Nanobody design against a Paenibacillus Rieske domain

The site on this Rieske [2Fe-2S] domain-containing protein from Paenibacillus posed a problem of mixed chemistry. Aliphatic and aromatic side chains lay among histidines, amides and several lysines, so a binder had to cover nonpolar surface while leaving the polar groups with partners or access to water. All structures and changes in binding described here were predicted by computation, and none was measured.

Target sequence: MVWNLVAREGEIAPGKAKLVQVDNKQIGIFYEGNKYYAILNICPHFHAEICKGHVTGTLICHSFEEYEMRHDELVLRCPWHHWEFAMDSGKAVIPSIKQRLKIYEVKVEDGNVFVAV

Starting nanobody (VHH): QVQLVESGGGLVQAGGSLRLSCAASGNISAYAGMGWYRQTPGSQRELVATIYLSSYYGAGNTNYVDSVKGRFTISGDNAKNTVYLQMSSLKPEDTAVYYCNLIQEASDPYDYDFYWGQGTQVTVSS

In silico complex, binder last:
Amino acid sequence: MVWNLVAREGEIAPGKAKLVQVDNKQIGIFYEGNKYYAILNICPHFHAEICKGHVTGTLICHSFEEYEMRHDELVLRCPWHHWEFAMDSGKAVIPSIKQRLKIYEVKVEDGNVFVAV
Amino acid sequence: QVQLVESGGGLVQAGGSLRLSCAASGNISAYAGMGWYRQTPGSQRELVATIYLSSYYGAGNTNYVDSVKGRFTISGDNAKNTVYLQMSSLKPEDTAVYYCNLIQEASDPYDYDFYWGQGTQVTVSS
């Protein structure tokens, strides 16, 4: 596991990942909700570019007409077949789906963004 | 290791056609997916088309970006580990470096390796 420089802090706007190649990995670097995420750019379903997908919060219904949009668990939706995965863990939102996204550790140090690969 | 060699790029007038080829060699999975991406200066590479080499995903299951549907056709020759991109009705907007790509499962769970060719220039004059 090696830390790789992938971006300068502030370079990545919310809503659009920066795609980088580190060795044989194509990784999308996201900046959402003041947090960085690094996700391997492949959906396990049909090899779609998952990092070109849509990022959204999780809507939770507590009771009739009582809703909460949670932003502590962002979801990334595959652009082809709309499978959804938690960005922190890579787990599919639907529990019966056992496939997961590959997630990498990210750190910010001295104004630079690094990914552990 | 996997190596990819593209060929078939060049200069063509708008409305014309071009056929790209990509030969893959090395340790290639039966479940590998191959495809074509393109890139213009200052932009990220964008997907153009993909195809699976294995019949497990149906007879050459293919996917295309909307901007090329009906104009580009990806096909494969599994015996030669080669894929082709037939490009028709070419537009100046199709001008880019075209990269062949191969994606296959790595040894770690949920992990994949991405291999790229060196690219071939396609230039469409108006």
């Amino acid at each position: 596991m090696v830390w790789n420089l992938v971006a300068r802090e502030g370079e990545i706007a919310p809503g659009k990942a920066k795609l980088v190649q580190v060795d044989n990995k194509q990784i999308g670097i996201f900046y959402e909700g003041n947090k960085y995420y690094a996700i391997l750019n492949i959906c396990p379903h049909f090899h779609a570019e998952i990092c070109k997908g849509h990022v959204t919060g999780t809507l939770i219904c507590h009771s009739f007409e009582e809703y909460e949009m949670r932003h502590d668990e962002l979801v990334l939706r595959c652009p082809w077949h709309h499978w959804e995965f938690a960005m922190d863990s890579g787990k599919a939102v639907i529990p019966s789906i056992k496939q997961r996204l590959k997630i990498y550790e990210v750190k910010v140090e001295d104004g630079n963004v690094f990914v552990a690969v | 290791q996997v190596q990819l060699v593209e060929s078939g790029g060049g200069l063509v007038q708008a409305g014309g056609s071009l056929r790209l080829s990509c030969a893959a060699s090395g340790n290639i999975s039966a479940y590998a997916g191959m495809g074509w991406y393109r890139q213009t200066p200052g932009s990220q590479r964008e997907l153009v088309a993909t195809i699976y080499l294995s019949s497990y995903y149906g007879a050459g299951n293919t996917n295309y970006v909307d901007s090329v549907k009906g104009r580009f056709t990806i096909s494969g020759d599994n015996a030669k580990n080669t894929v082709y991109l037939q490009m028709s009705s070419l537009k100046p907007e199709d001008t880019a470096v075209y990269y062949c790509n191969l994606i296959q499962e790595a040894s770690d769970p949920y992990d994949y390796d991405f291999y790229w060719g060196q690219g071939t220039q396609v230039t469409v004059s108006s």

Residues were numbered sequentially along each chain, without an antibody numbering scheme. Each step applied its edits to the current lead, the best nanobody so far.

1. G33S+Y52G+I103L+F114Y changed all three CDR loops. Binder Gly33 had grazed target His47, and binder Tyr52 had lain against target Phe46 and His47, hydrogen bonding to their backbone. Binder Ile103 had touched target Ile42, while binder Phe114 had paired backbones with target Asn24 and contacted Lys25, Gln26, Leu40, Asn41 and Ile42. Computed binding went down, and the starting design remained the current lead. No reliable pose emerged. Removing the ring at position 52 may have left a gap, but the edits could not be separated.

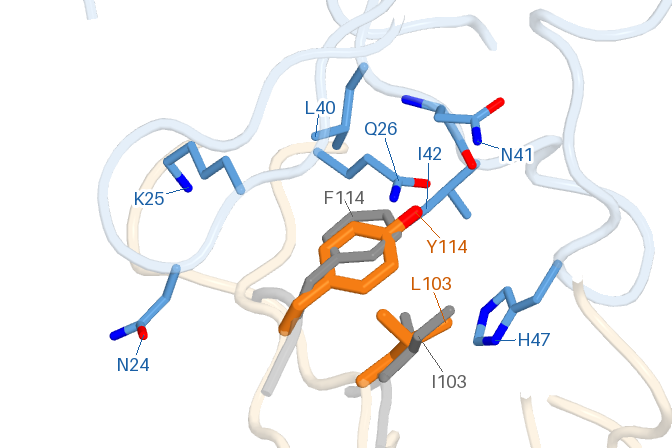
F114Y and I103L near target Asn24, Leu40, Ile42 and His47, with old side chains gray, new ones orange and target residues blue. Dashes in these pictures mark polar contacts in a single prediction; the discussion ignores those that don't recur across predictions.

2. Y52L+D113N replaced the tyrosine bonded to the backbone of target Phe46 and His47, along with an aspartate that had touched target Asn24 and formed a salt bridge with target Lys25. Computed binding went up, making this the current lead. Binder Leu52 still rested on both target residues without the hydrogen bonds, and binder Asn113 kept the Asn24 contact while hydrogen bonding to Lys25. Nonpolar contact at 52 and a neutral partner for the lysine apparently sufficed, though either edit could have supplied the gain.

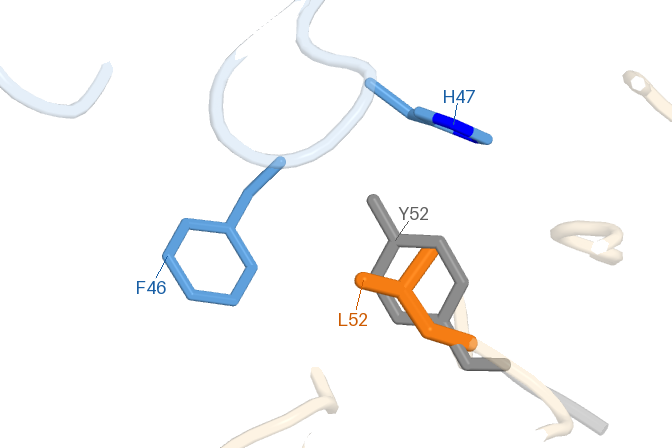
Y52L beside target Phe46 and His47.

3. Y57W+Y110I altered two tyrosines. Binder Tyr57 had made no lasting contact, whereas binder Tyr110 had leaned on target Arg100 and hydrogen bonded to the backbone of target Lys98. Computed binding fell sharply, and the pair was dropped. The variant could not be placed with confidence. Isoleucine lacks both a hydroxyl and a flat face to set against arginine, which offered one possible explanation.

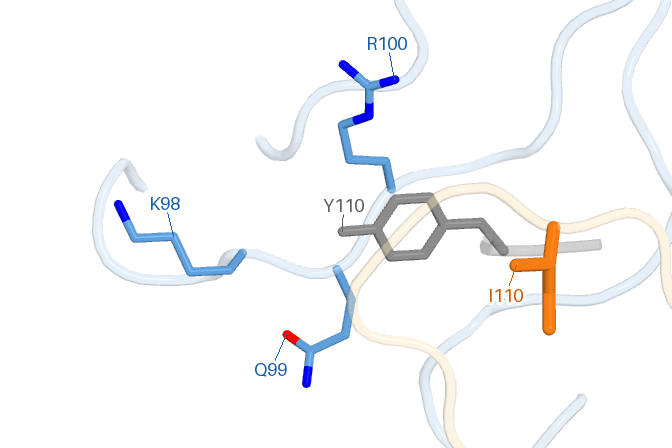
Y110I with target Lys98, Gln99 and Arg100.

4. D111W+F114N acted within CDR3. Binder Asp111 had formed a salt bridge with target Lys25 and touched Lys102, and the ring of binder Phe114 had covered target Gln26, Leu40 and Ile42. The result was a large drop in computed binding, so the current lead stood. No dependable pose was found. The edits removed a negative charge beside the lysines and put an amide where nonpolar contact had been, and either could have been costly.

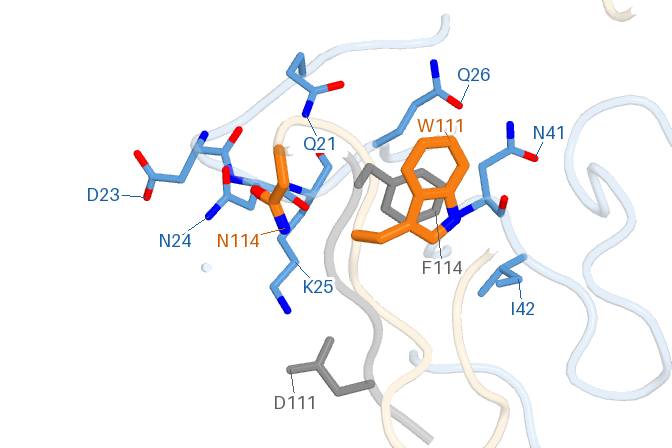
D111W and F114N overlaid on the earlier pose, near target Asn24, Lys25, Gln26 and Ile42.

5. G33L+Y112W+N113R+F114I changed the glycine near target His47 and three consecutive CDR3 residues. Binder Tyr112 and Phe114 had shared target Leu40 and Ile42, with their backbones bonded to target Lys25 and Asn24, respectively. Between them, binder Asn113 had also contacted Asn24 and Lys25. Computed binding went far down, and nothing was kept. Although no clear pose was available, reshaping both aromatic residues may have disturbed the fit that aligned those backbone bonds.

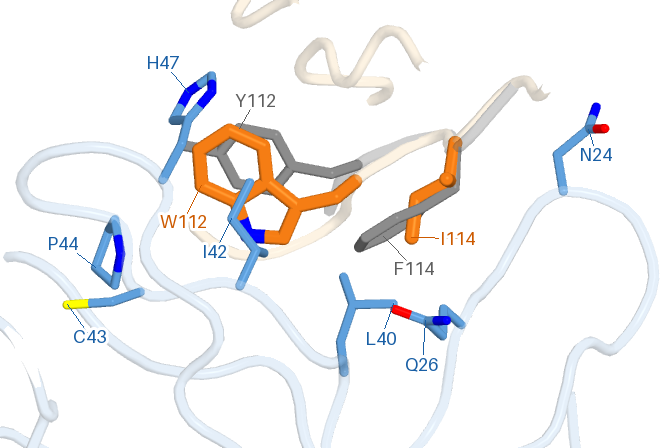
F114I and Y112W overlaid on the earlier pose, near target Asn24, Gln26, Leu40 and Ile42.

6. Y57F+I103V+Y112K+N113Q involved binder Tyr57, which had no steady partner, and binder Ile103, which had touched target Ile42. Binder Tyr112 had covered target Leu40 and Ile42, and binder Asn113 had bonded to target Lys25. This set lowered computed binding greatly and was discarded, with no trustworthy pose. Lysine at 112 was a plausible cause, since it replaced a ring on nonpolar surface with a positive charge close to a target lysine.

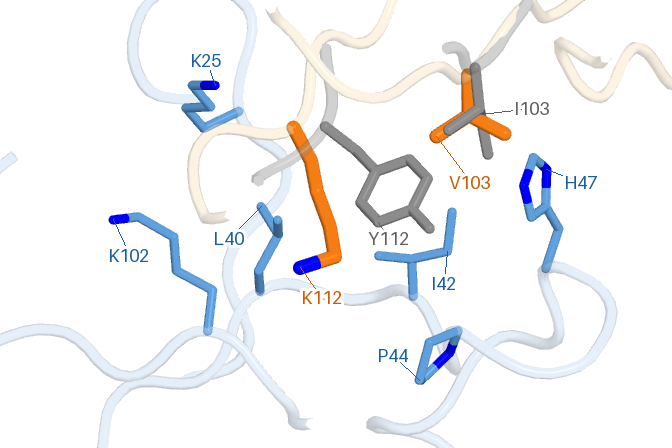
Y112K and I103V overlaid on the earlier pose, near target Lys25, Leu40, Ile42 and His47.

7. N113A+Y115F trimmed two binder residues that had rested against target Asn24, the first also hydrogen bonding to target Lys25. Computed binding was essentially unchanged, and the current lead was retained. Binder Ala113 and Phe115 only brushed Asn24, and the hydrogen bond was gone. Unless the edits offset each other, the amide and hydroxyl contributed little, perhaps because water could satisfy the nearby polar groups equally well.

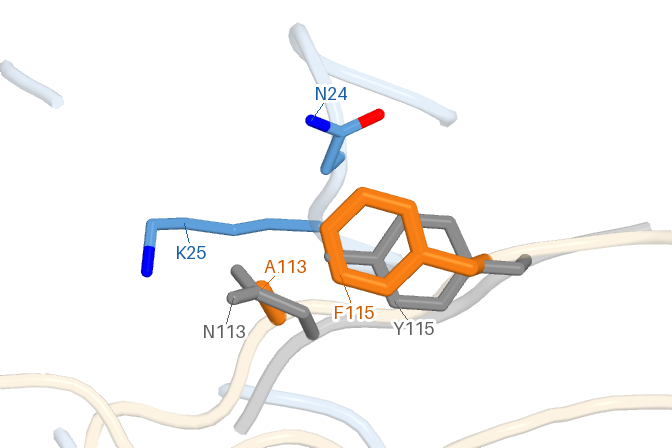
N113A and Y115F beside target Asn24 and Lys25.

8. L52I+F114Y moved a branch point in the residue touching target Phe46 and His47 and added a hydroxyl to the ring on target Gln26, Leu40 and Ile42. Computed binding dropped steeply, and neither edit was carried forward. The binder's position was left uncertain. The hydroxyl may have been buried without a partner, or branching nearer the backbone may have spoiled the fit at 52.

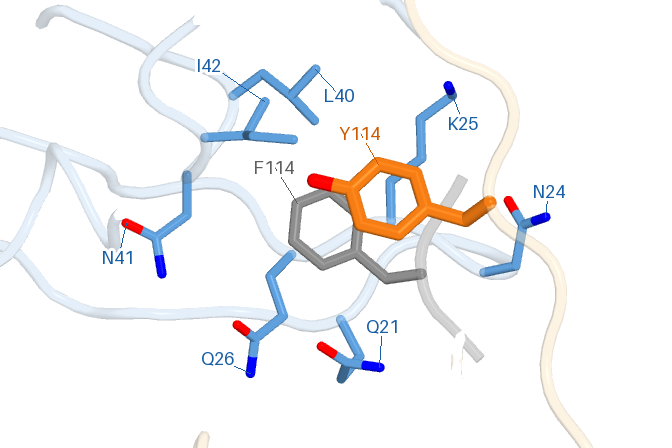
F114Y among target Asn24, Gln26, Leu40 and Ile42.

9. Y110E+Y112F put an acid in place of the tyrosine contacting target Lys98 and Arg100 and removed the hydroxyl from the tyrosine on target Leu40 and Ile42. A large fall in computed binding followed, leaving the current lead in place. There was no convincing pose to inspect. Glutamate might seem suited to such basic neighbors, but either its charge could not replace the aromatic contact or the hydroxyl at 112 mattered in a way the contacts did not show.

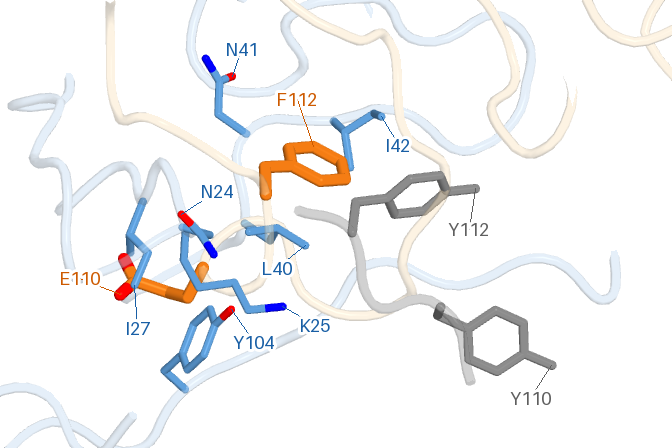
Y112F and Y110E overlaid on the earlier pose, near target Lys25, Leu40, Ile42 and Tyr104.

10. L52E+Y110L+D111Y+F114Y spanned the site. Binder Leu52 had met target Phe46 and His47, binder Tyr110 and Asp111 had faced basic residues including target Arg100 and Lys25, and binder Phe114 had covered target Leu40 and Ile42. Computed binding went down heavily, and the set was rejected. No pose was secure. Placing a charge against an aromatic patch and removing a salt bridge were both likely liabilities.

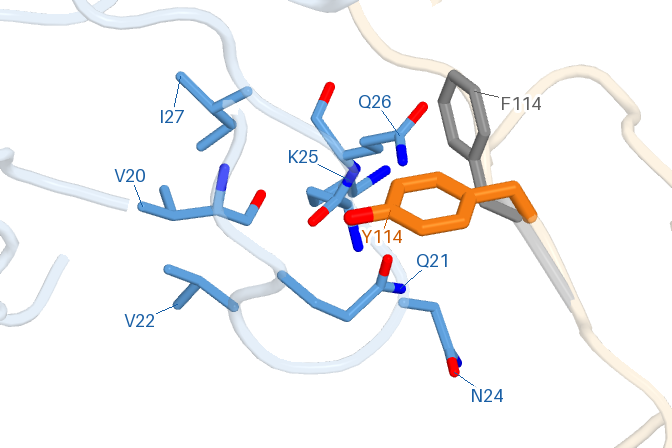
F114Y overlaid on the earlier pose, near target Gln21, Asn24, Lys25 and Gln26.

11. A30S+M34A+Y57W+Y115F changed binder Ala30, Met34 and Tyr57, none of which had held a steady target contact, and binder Tyr115, which had touched target Asn24. Computed binding rose, and all four edits entered the current lead. Binder Trp57 now reached target His45 and Trp83, while binder Phe115 stayed on Asn24 and binder Ser30 and Ala34 found no lasting partners. The larger indole probably added useful surface, although indirect effects of the CDR1 edits remained possible. Its acceptance here also pointed toward Y110I as the trouble in step 3.

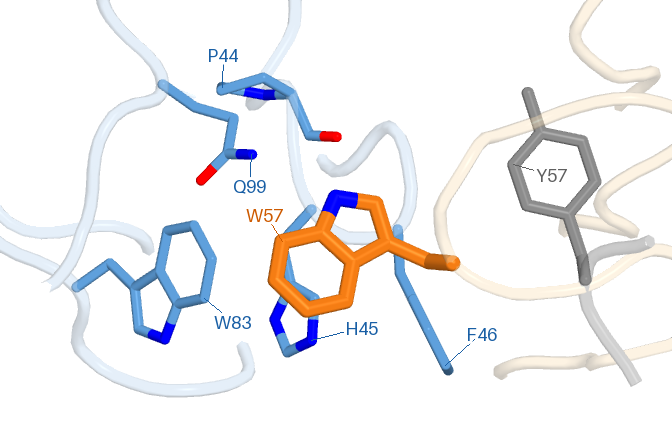
Y57W with the two binders superposed, near target His45, Phe46 and Trp83.

12. A32S+A106S+D111I+Y112E changed two alanines in light contact with target His47 and Lys25, respectively. Binder Asp111 had engaged target Lys25, Lys102 and, through a hydrogen bond, Tyr104, while binder Tyr112 had lain on target Leu40 and Ile42. Computed binding sank far below that of the current lead, which was kept. No reliable complex was predicted. The edits at 111 and 112 probably reversed the local chemical match, offering hydrocarbon to lysines and a carboxylate to hydrocarbon.

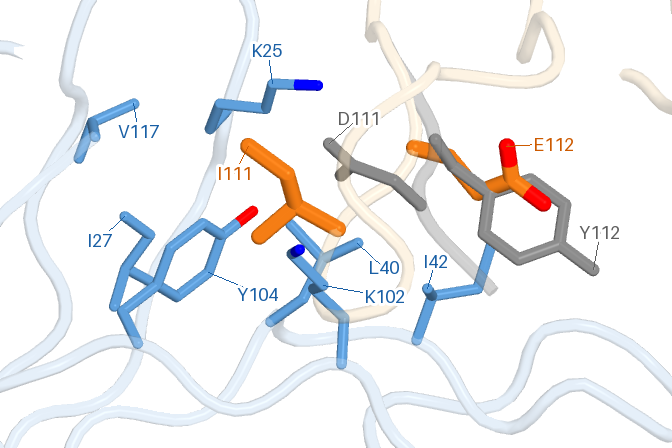
Y112E and D111I overlaid on the earlier pose, near target Lys25, Leu40, Ile42, Lys102 and Tyr104.

13. G33L+E105R enlarged the glycine that had skimmed target His47 and reversed the charge of binder Glu105, which had no stable target contact. Computed binding declined, and the edits were set aside. Binder Leu33 still only grazed His47, and binder Arg105 found no target partner. Elsewhere, binder Trp116 and the Phe114 backbone gained hydrogen bonds to target Gln21, but binder Gln44 left target Leu19, and binder Leu47 lost its contact with target Ala48 and its backbone bond to Glu49. This suggested a shift of the binder that the contacts at the edited positions did not explain.

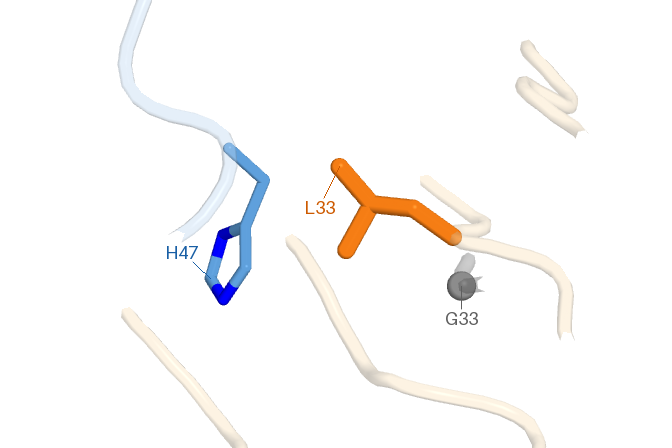
G33L beside target His47.

14. G33F+T50L+A106V+D108A included binder Thr50, which had hydrogen bonded to the backbone of target Phe46 and touched His47 and Trp80. Binder Gly33, Ala106 and Asp108 had only brushed target His47, Lys25 and Lys102, respectively. Computed binding decreased by a wide margin, and the current lead held. Binder Phe33 and Leu50 both pressed on target His47, but position 50 lost its hydrogen bond and its Trp80 contact. Binder Val106 remained marginal, and Ala108 had no steady partner. Binder Tyr37, Leu47 and Leu52 lost contact with target Glu49, Ala48 and Phe46, respectively, while new contacts formed with target Ala17, Lys18 and Gln21. Added bulk around His47 may have levered the surfaces apart.

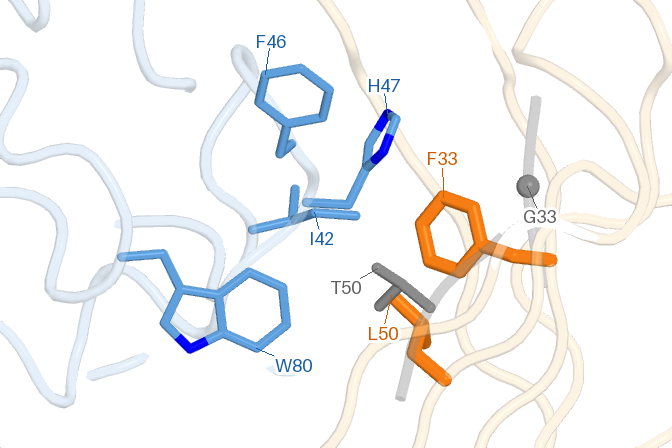
T50L and G33F with target Ile42, Phe46, His47 and Trp80.

15. L52V+Y110D+D111E+F115Y shortened the leucine on target Phe46 and His47, replaced the ring on target Arg100, lengthened the acid paired with target Lys25 and restored a hydroxyl near target Asn24. Computed binding went down sharply, so none was adopted. Binder Val52 reached only target Phe46, and binder Asp110 touched target Lys102 instead of Arg100. Binder Glu111 kept the bond to target Tyr104 but lost the salt bridge, and binder Tyr115 scarcely met target Asn24. Binder Trp57 also came off target His45 and Trp83, and binder Thr50 off target His47. Side-chain length seemed to matter even where chemical class was preserved.

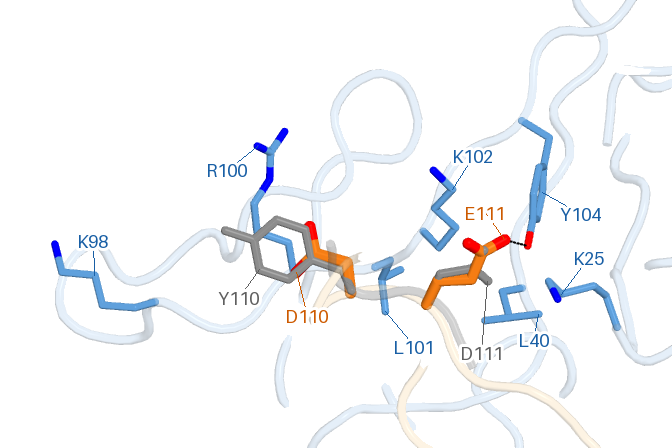
D111E and Y110D among target Lys25, Arg100, Lys102 and Tyr104.

16. Y110R+Y112A replaced one binder ring lying on target Arg100 and another covering target Leu40 and Ile42. The loss in computed binding was large, and the current lead stayed. No credible pose resulted. Arginine may have been repelled by the basic surroundings, and alanine was probably too small to cover the nonpolar patch.

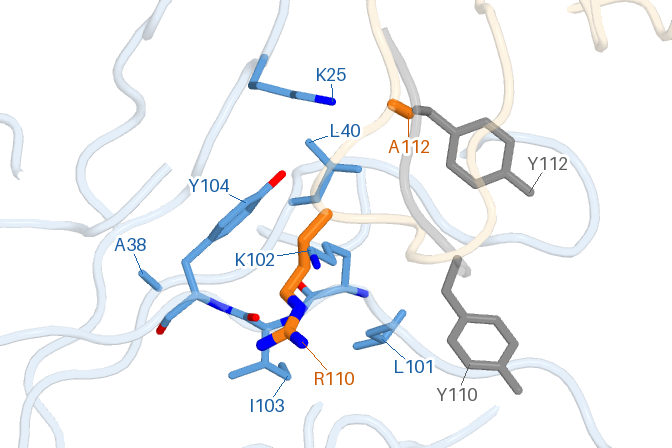
Y112A and Y110R overlaid on the earlier pose, near target Lys25, Leu40, Lys102 and Tyr104.

The best design came from step 11 and carried A30S+M34A+Y52L+Y57W+D113N+Y115F. Its computed binding was far above that of the start, and its interface was predicted with moderate confidence.

Final nanobody: QVQLVESGGGLVQAGGSLRLSCAASGNISSYAGAGWYRQTPGSQRELVATILLSSYWGAGNTNYVDSVKGRFTISGDNAKNTVYLQMSSLKPEDTAVYYCNLIQEASDPYDYNFFWGQGTQVTVSS

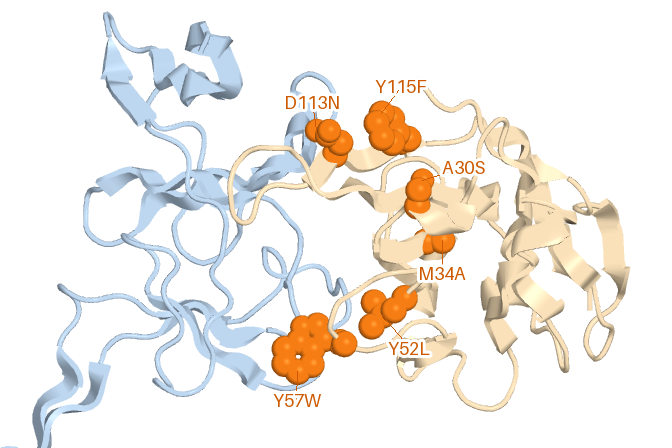
The whole final complex, with the target pale blue, the binder pale orange and side chains that differ from the start as orange spheres.

Because every step combined edits, the preferences at single positions remained inferences. In binder CDR3, the predictions favored Tyr112 and Phe114 over target Leu40 and Ile42, with backbone bonds to target Lys25 and Asn24 and with binder Ile103 alongside. They also favored a short acid at binder position 111 for target Lys25 and a tyrosine at 110 against target Arg100. Binder positions 113 and 115 were more tolerant, accepting alanine and phenylalanine.

In binder CDR2, the predictions favored the small, hydrogen-bonding Thr50 and the nonpolar Leu52 against target Phe46 and His47, with a tryptophan at 57 reaching target His45 and Trp83. Binder framework residues, including Tyr37, Leu47 and Asn63, extended the interface over target Glu49 and Trp80. The changes to avoid, by these predictions, were extra bulk at binder positions 33 and 50, replacement of Asp111, charged side chains facing the nonpolar patches, and alteration of the rings at 110, 112 and 114.